The target is PPTI, a Kunitz-type serine protease inhibitor from the viper Pseudocerastes persicus. The site combines helical residues with neighbouring loops, one of them rich in glycine, and the binder is an antibody Fv with a heavy and a light chain.

Target sequence: EDRPKFCYLPDDPGVCKAHIPRFYYNPASNKCKEFIYGGCGGNANNFETRAECRHTCVASRKGGPRRP

Starting design: VH: EVQLVQSGAEVKKPGSSVKVSCKASGGTFREYAFSWVRQAPGQGLEWMGGILPIYGLDNYAQKFQGRVTITADESTSTAYMELSSLRSEDTAVYYCARLPLSENFLDGSWGQGTLVTVSS VL: NFMLTQPHSVSESPGKTVTISCTRSSGSIGRNNVYWYQQRPGSAPTTVIYRNNKRPSGVPDRFSGSIDSSSNSASLTISGLKTEDEADYYCQSFDDIEFVIVFGGGTKLTVL

Folding the sequences together gives this model.
């Protein structure tokens, strides 16, 4: 119900060297942004599509910080 | 470079609470995650919980849920851990640390540790 | 959440190479970054490896970290072993789904 806590993790390419476009949630902007994922490791703030990222981290707004 | 300086040793009675402080200097406090890790005599490291002050986000190990409260005061650059309903098995050295909850933090700085002794 | 298992103790002679394993109980070891800490008696831990295989400034290059997907483990390797390397070593990873930190049980390294 609350925004998953992993949505607050930074974008993490991991330790592999592939060049895979992915999306992460940026809490400061409340938006999903692109980053380059290396293919292994990293964290759960990592989505194949912007829509998936928005559904998981943007649409789940209950309990997230509210700032003026 | 961030330095983490903790409050001094404490002797507590069973059933009481302890609050340990961790003052950060030499960096931007709100840009780091802070964790509390304890170590009982002769034992390994045990994560208790942590806080990400910039987002007001805290989380706790299941073992400590309901007994531990972790907070941060940006105005004094200080993190706190309060453990309630103390018992003898809570005797340990308590460390604050910047642990990598976030892959943007490259530095695993640790405080010097605070010995908490719980004796009847 | 997963567990990290380390050997209780390892020993080796000065100048030799030692490897300390860290085996993950469920999910892939490669899913989450692995960190390694050194703790000398009476002292706070210090980081010797972060993000699987990277060294913080000031850590000698004889310390190295690696991941092995086939054994589902991480390893800390110390070459050119020195008596000052005698310490406890802990691996650590992060369960980013449950948002918790997981430590291995620790390994006592004895330099004989």
């Amino acid at each position: 119900e609350d925004r998953p806590k992993f949505c607050y993790l930074p974008d993490d390419p991991g330790v592999c060297k592939a060049h895979i476009p992915r999306f992460y949630y940026n809490p400061a902007s409340n938006k999903c942004k692109e980053f380059i994922y290396g293919g292994c490791g990293g964290n759960a703030n990592n989505f194949e599509t912007r829509a998936e990222c928005r559904h998981t981290c943007v649409a789940s707004r209950k309990g997230g910080p509210r700032r003026p | 470079e961030v330095q983490l300086v903790q409050s001094g040793a404490e002797v507590k009675k069973p059933g009481s609470s302890v609050k340990v402080s961790c003052k950060a200097s030499g960096g931007t406090f709100r840009e780091y995650a802070f964790s509390w890790v304890r170590q009982a005599p002769g034992q390994g490291l045990e994560w208790m919980g942590g806080i990400l002050p910039i987002y007001g986000l805290d989380n706790y190990a299941q073992k400590f849920q309901g007994r531990v409260t972790i907070t941060a005061d940006e105005s004094t650059s200080t993190a706190y851990m309060e453990l309630s309903s103390l018992r003898s098995e809570d005797t340990a050295v308590y460390y604050c640390a910047r642990l990598p909850l976030s892959e943007n933090f490259l530095d695993g700085s640790w405080g010097q540790g605070t010995l908490v002794t719980v004796s009847s | 959440n997963f567990m990290l298992t380390q050997p209780h103790s390892v020993s080796e002679s000065p100048g030799k190479t030692v490897t300390i394993s860290c085996t993950r109980s469920s999910g892939s070891i490669g899913r989450n970054n692995v960190y390694w800490y050194q703790q000398r008696p009476g002292s706070a831990p210090t980081t010797v490896i972060y993000r699987n295989n990277k060294r913080p400034s000031g850590v000698p290059d004889r310390f190295s970290g690696s991941i092995d997907s086939s054994s589902n483990s991480a390893s800390l390797t110390i070459s050119g072993l020195k008596t000052e390397d005698e310490a406890d070593y802990y691996c650590q990873s992060f369960d980013d789904i449950e948002f918790v930190i997981v430590f291995g049980g620790g390994t006592k390294l004895t330099v004989l």

All structures and changes in binding described here are computed, and none has been confirmed by measurement. Residues are numbered sequentially along each chain, and those called heavy or light belong to the antibody.

At the start, the heavy chain meets target Lys5, Tyr8 and Pro27 through CDR-H2, and target Pro10 and Asp12 through CDR-H3. The light chain reaches target Gly41 through CDR-L1, and target Lys5, Phe6, Leu9, Asn43 and Ala44 through CDR-L3. Each candidate is made from the current lead and compared with it, beginning with this design.

Are heavy Asn59 to Glu, light Asp96 to Tyr and light Phe99 to Trp together a help, a hindrance or neither for binding?

Prediction: A hindrance, so the starting design stays. In that design, heavy Asn59 hydrogen-bonds to target Lys5, light Asp96 bonds to the backbone of target Ala44, and light Phe99 rests against target Lys5, Phe6 and Leu9. The candidate cannot be placed reliably on the target, so its contacts are unknown. Two larger side chains may crowd CDR-L3, but no single mutation can be blamed.

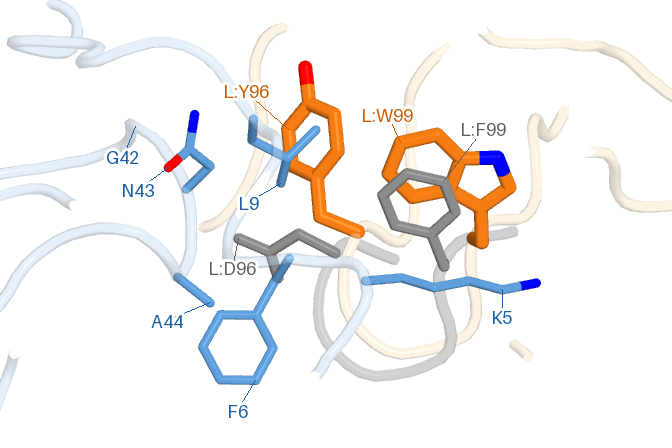
Light Asp96 to Tyr and Phe99 to Trp near target Lys5, Phe6, Leu9, Asn43 and Ala44, with old side chains gray, new ones orange and target residues blue. These views use one predicted model apiece and draw its polar contacts as dashes; the discussion ignores those that don't recur across predictions.

How is the favourability of binding affected by heavy Asp58 to Thr, heavy Asn104 to Gln and light Gly30 to Ile?

Prediction: It goes up, and this candidate becomes the current lead. Heavy Thr58 keeps the backbone hydrogen bond to target Lys5. Heavy Gln104 loses the packing against target Pro10, light Ile30 only grazes target Gly41 where glycine made a backbone bond, and light Asp96 stops packing against target Ala44. These losses do not explain the gain, which belongs to the three mutations as a group.

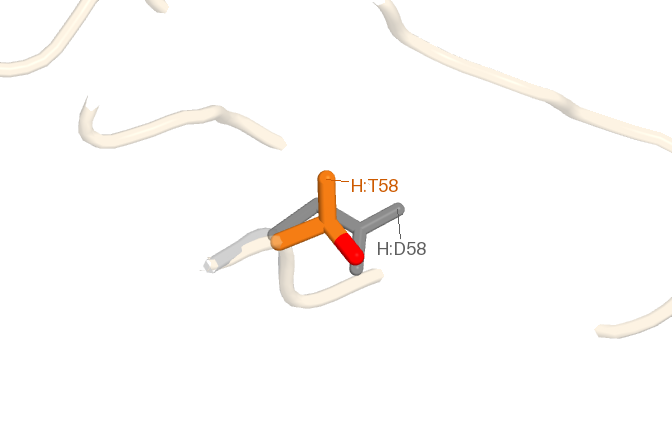
Heavy Asp58 to Thr, with no target residue near enough to draw.

If the current lead acquires heavy Asp107 to Leu, which way does binding move?

Prediction: Probably nowhere, and the mutation is set aside. Neither side chain holds a steady contact with the target. Nearby, heavy Gln104 gains a bond to the backbone of target Tyr8 and joins heavy Phe105 against target Leu9, while heavy Glu103 no longer sits close to the like charge of target Asp12. Light Phe94 loses its packing on target Leu9. Contacts can evidently rearrange without a net benefit.

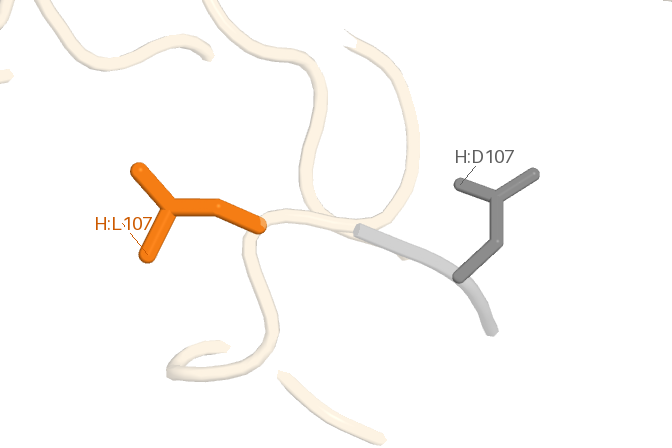
Heavy Asp107 to Leu, with the old binder laid onto the new pose and no target residue within drawing range.

Is complex formation favoured or disfavoured by heavy Asp107 to Leu combined with light Lys54 to Asn?

Prediction: Neither, so the current lead stands. Neither position touches the target steadily, before or after. Heavy Tyr55 gains a hydrogen bond to the backbone of target Ala28, and heavy Gln104 gains one to target Asp12, which is now clear of heavy Glu103. Packing is lost between heavy Asn59 and target Lys5 and between light Phe94 and target Leu9, so gains and losses may cancel.

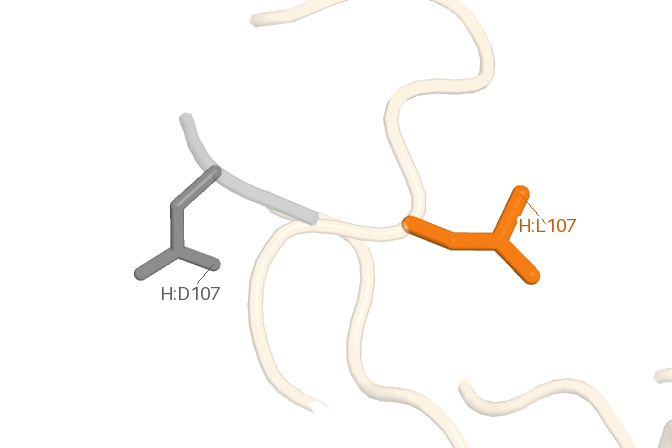
Heavy Asp107 to Leu, with the old binder overlaid on this candidate's pose and no target residue close enough to show.

What is the verdict on heavy Leu99 to Gly with heavy Asp107 to Leu: help, hindrance or neither?

Prediction: A help, and both mutations are carried forward. Neither position has a steady target contact before or after, and the changes elsewhere match those of heavy Leu107 alone, including heavy Phe105 settling against target Leu9. The difference therefore points to heavy Gly99, at least alongside Leu107. The contacts do not show why; glycine may let CDR-H3 take this shape with less strain.

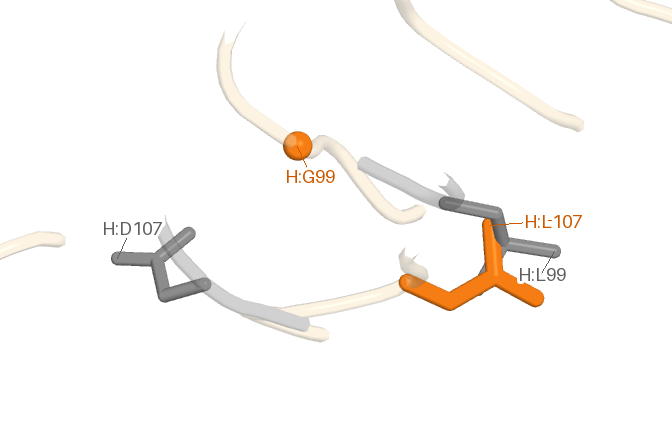
Heavy Leu99 to Gly and Asp107 to Leu, with the old binder laid onto the new pose and no target residue near enough to draw.

What happens to the favourability of binding with heavy Gln104 to Pro?

Prediction: It goes up, and proline joins the current lead. Glutamine bonds to the backbone of target Tyr8 and lies against target Leu9 and Pro10, whereas proline keeps only the Pro10 contact. Proline restricts its own backbone and offers a small nonpolar ring, so it may hold the loop in a suitable shape while sparing the cost of stripping water from an amide.

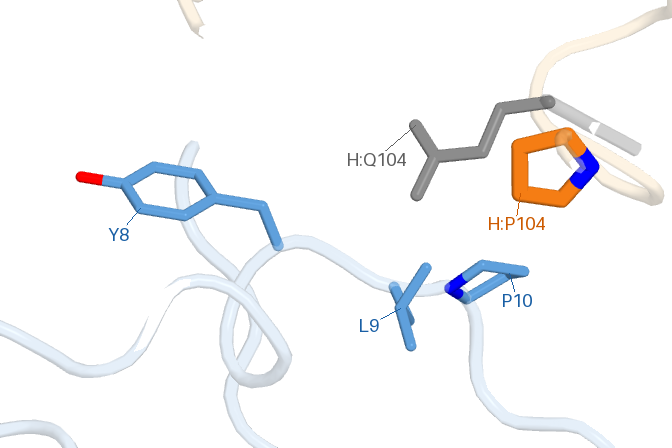
Heavy Gln104 to Pro beside target Tyr8, Leu9 and Pro10.

Suppose the current lead takes on heavy Ser102 to Leu, light Ile30 to Gly and light Asp96 to His: where does binding go?

Prediction: Far downward, most likely, and none is kept. In the current lead, light Ile30 now packs against target Cys40 and shares a backbone hydrogen bond with target Gly41; glycine loses both. The bond from light Asn33 to target Asp12 also disappears. Light His96 keeps aspartate's contacts with target Asn43 and Ala44, though not its negative charge, and heavy position 102 only brushes target Pro10 either way. A looser CDR-L1 is one plausible cause.

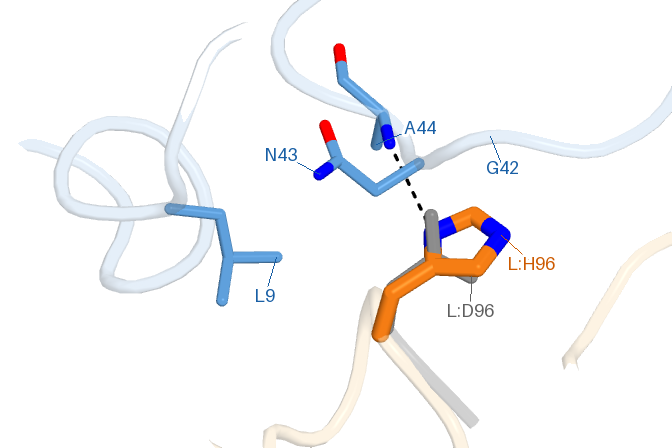
Light Asp96 to His beside target Leu9, Gly42, Asn43 and Ala44.

Do heavy Leu57 to Phe and light Phe94 to Tyr favour or disfavour the complex?

Prediction: Neither, and the current lead is unchanged. Heavy Phe57 covers target Lys5 and Tyr8 as leucine does, and light position 94 remains marginal. Light Glu98 gains a salt bridge to target Lys5 and light Phe99 reaches target Tyr8. These gains may be offset as heavy Thr58 and light Asn33 lose their hydrogen bonds and light Ile97 leaves target Phe6.

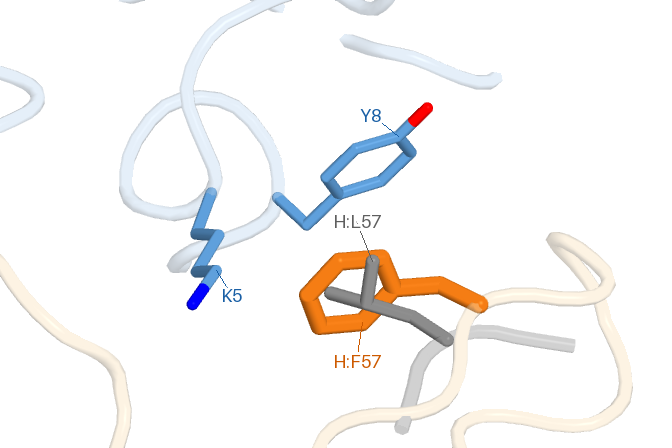
Heavy Leu57 to Phe beside target Lys5 and Tyr8.

Do light Ile30 to Gly and light Asp96 to His, as a pair, help binding, hinder it or do neither?

Prediction: They hinder it greatly and are dropped. Light position 30 again loses its hold on target Cys40 and Gly41, while light His96 keeps the existing contacts. Light Asn33 lets go of target Asp12, and light Ile97 of target Phe6. The fall thus needs no change at heavy Ser102, although the effects of the two light mutations remain unseparated.

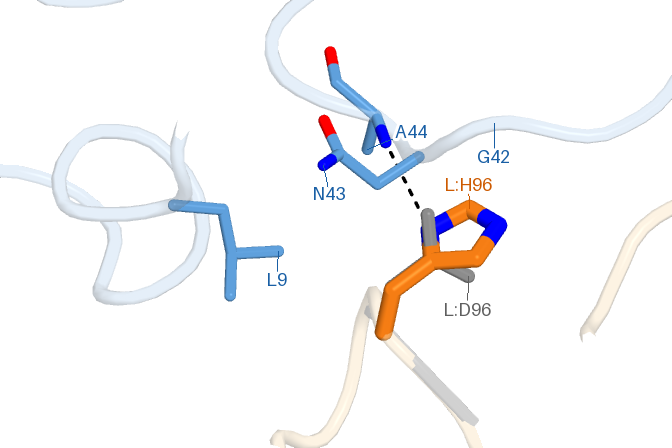
Light Asp96 to His, with target Leu9 and Gly42 through Ala44.

How does the favourability of binding respond to heavy Tyr55 to Met, heavy Leu101 to Ile and light Asp96 to Trp?

Prediction: It goes down sharply, so the current lead stays. Beforehand, heavy Tyr55 lies against target Tyr8 and Pro27, heavy Leu101 skims target Pro10, and light Asp96 holds target Asn43 and Ala44. No trustworthy arrangement emerges for the candidate. Removing an aromatic ring from one patch and forcing a large one into another could each contribute.

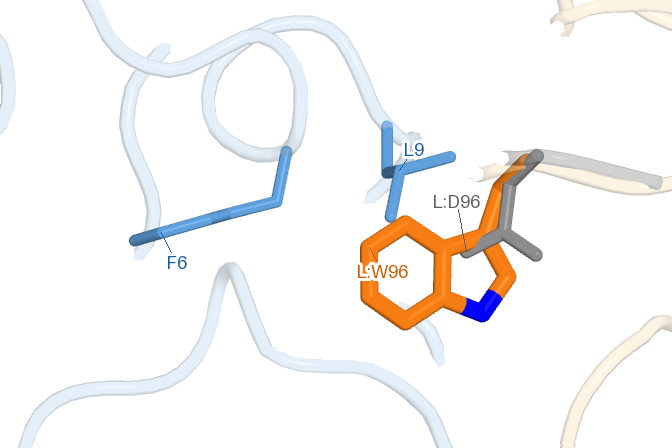
Light Asp96 to Trp near target Phe6 and Leu9, with the old binder laid onto the new pose.

If heavy Thr58 to Gln, light Arg31 to Tyr and light Asp96 to Asn enter the current lead, which direction does binding take?

Prediction: Steeply downward, most likely, and they are left behind. Heavy Gln58 retains the backbone bond to target Lys5, and light position 31 stays peripheral. Light Asn96 packs against target Leu9 and Asn43 but loses target Ala44, hydrogen bond included, while light Ile97 leaves target Phe6. Aspartate may accept that backbone bond better than its neutral counterpart, though the other mutations could share the blame.

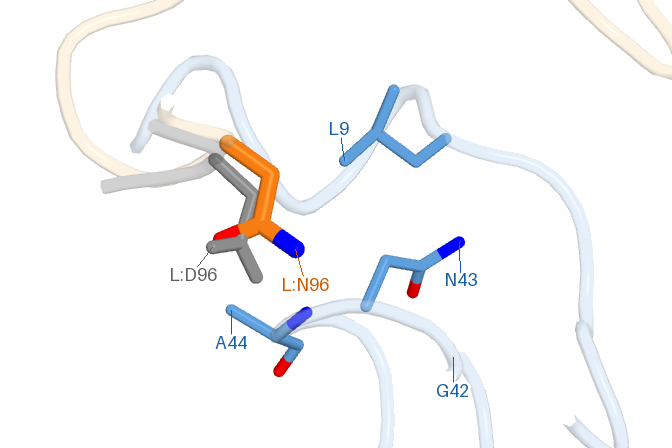
Light Asp96 to Asn beside target Leu9, Gly42, Asn43 and Ala44.

Is complex formation favoured or disfavoured by heavy Pro104 to Trp, light Ile30 to His and light Asn33 to Phe?

Prediction: Strongly disfavoured, and the current lead holds. Heavy Trp104 trades target Pro10 for Leu9, and light His30 loses the packing on target Cys40 and the bond to Gly41. Light Phe33 lies against target Asp12, Gly14 and Val15 but cannot replace asparagine's hydrogen bond to Asp12. Light Ile97 also leaves target Phe6. Covering a charge with a nonpolar ring is often costly and may be part of the problem.

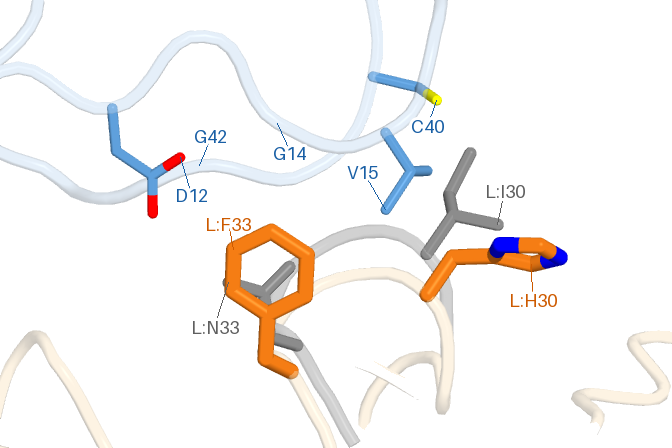
Light Asn33 to Phe and Ile30 to His near target Asp12, Gly14, Val15, Cys40 and Gly42.

Are heavy Leu101 to Tyr and light Arg31 to Gly a help, a hindrance or neither?

Prediction: Neither, really, and they are not adopted. Where leucine only skims target Pro10, heavy Tyr101 packs against it and bonds to the backbone of target Tyr8. Light position 31 makes only glancing contact either way. Light Arg51 gains target Val15, but light Asn33 loses target Asp12 and light Ile97 loses target Phe6, which may even the balance.

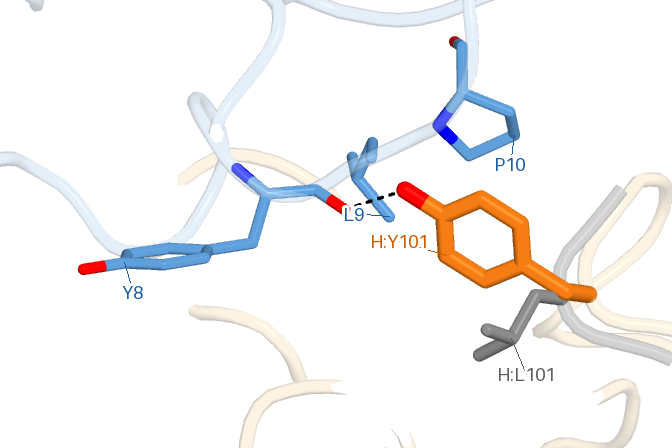
Heavy Leu101 to Tyr beside target Tyr8, Leu9 and Pro10.

How do light Arg31 to Leu and light Phe94 to Gly affect the favourability of binding?

Prediction: It falls a long way, and neither is kept. Both original residues merely graze the target loop around Gly42; light Leu31 still does, while light Gly94 has no steady contact. Light Ile97 and Phe99 both come away from target Phe6. The ring of light Phe94 may support the shape of CDR-L3, although its removal is not tested alone.

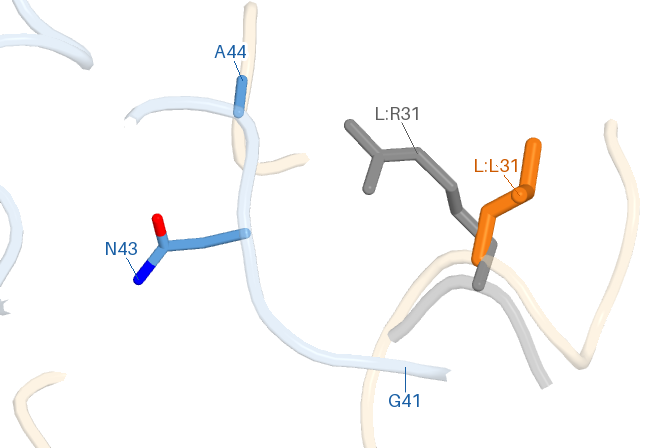
Light Arg31 to Leu near target Gly41, Asn43 and Ala44.

Should the current lead acquire heavy Leu57 to Trp, heavy Ser102 to Tyr and light Asp96 to Ile, which way would binding move?

Prediction: Far downward, most likely, so the current lead remains. Heavy Leu57 originally rests on target Lys5 and Tyr8, heavy Ser102 brushes target Pro10, and light Asp96 bonds to target Ala44. The candidate's placement is too uncertain to read contacts from. Added bulk may interfere, and an isoleucine side chain cannot form a hydrogen bond.

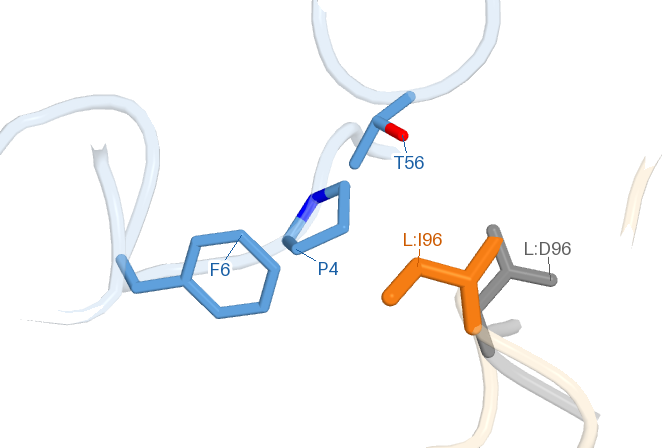
Light Asp96 to Ile near target Pro4, Phe6 and Thr56, with the old binder laid onto the new pose.

The best design overall carries heavy Asp58 to Thr, Leu99 to Gly, Asn104 to Pro (by way of Gln) and Asp107 to Leu, plus light Gly30 to Ile. It is predicted to bind far better than the start, with moderate confidence in the modelled interface.

Final design: VH: EVQLVQSGAEVKKPGSSVKVSCKASGGTFREYAFSWVRQAPGQGLEWMGGILPIYGLTNYAQKFQGRVTITADESTSTAYMELSSLRSEDTAVYYCARGPLSEPFLLGSWGQGTLVTVSS VL: NFMLTQPHSVSESPGKTVTISCTRSSGSIIRNNVYWYQQRPGSAPTTVIYRNNKRPSGVPDRFSGSIDSSSNSASLTISGLKTEDEADYYCQSFDDIEFVIVFGGGTKLTVL

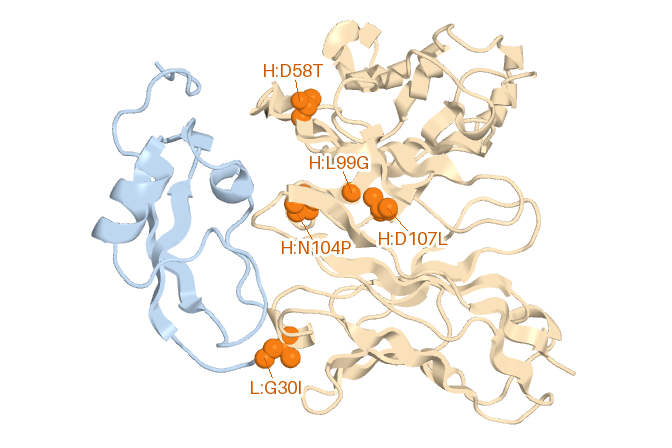
The whole final complex, with the target pale blue, the binder pale orange and side chains that differ from the start as orange spheres.

The predictions favour nonpolar cover over target Lys5, Phe6, Tyr8, Leu9 and Pro27, supplied by heavy Tyr55, Leu57 and Phe105 and light Ile97 and Phe99, with heavy Asn59 and the backbone of heavy Thr58 bonding to target Lys5. In CDR-H3 they favour heavy Pro104 against target Pro10, and heavy Gly99 alongside Leu107, probably for loop shape. Along the target's loops they favour light Ile30 at target Cys40 and Gly41, light Asp96 at target Asn43 and Ala44, and polar partners for target Asp12: a hydrogen bond from light Asn33 and a salt bridge from light Arg51.

They weigh against replacing light Asp96 or Ile30, putting a nonpolar ring at light position 33, or stripping light Phe94 to glycine, though each warning comes from combined mutations. Extra contacts alone do not reliably improve predicted binding, so the predictions favour keeping these anchors over adding bulk.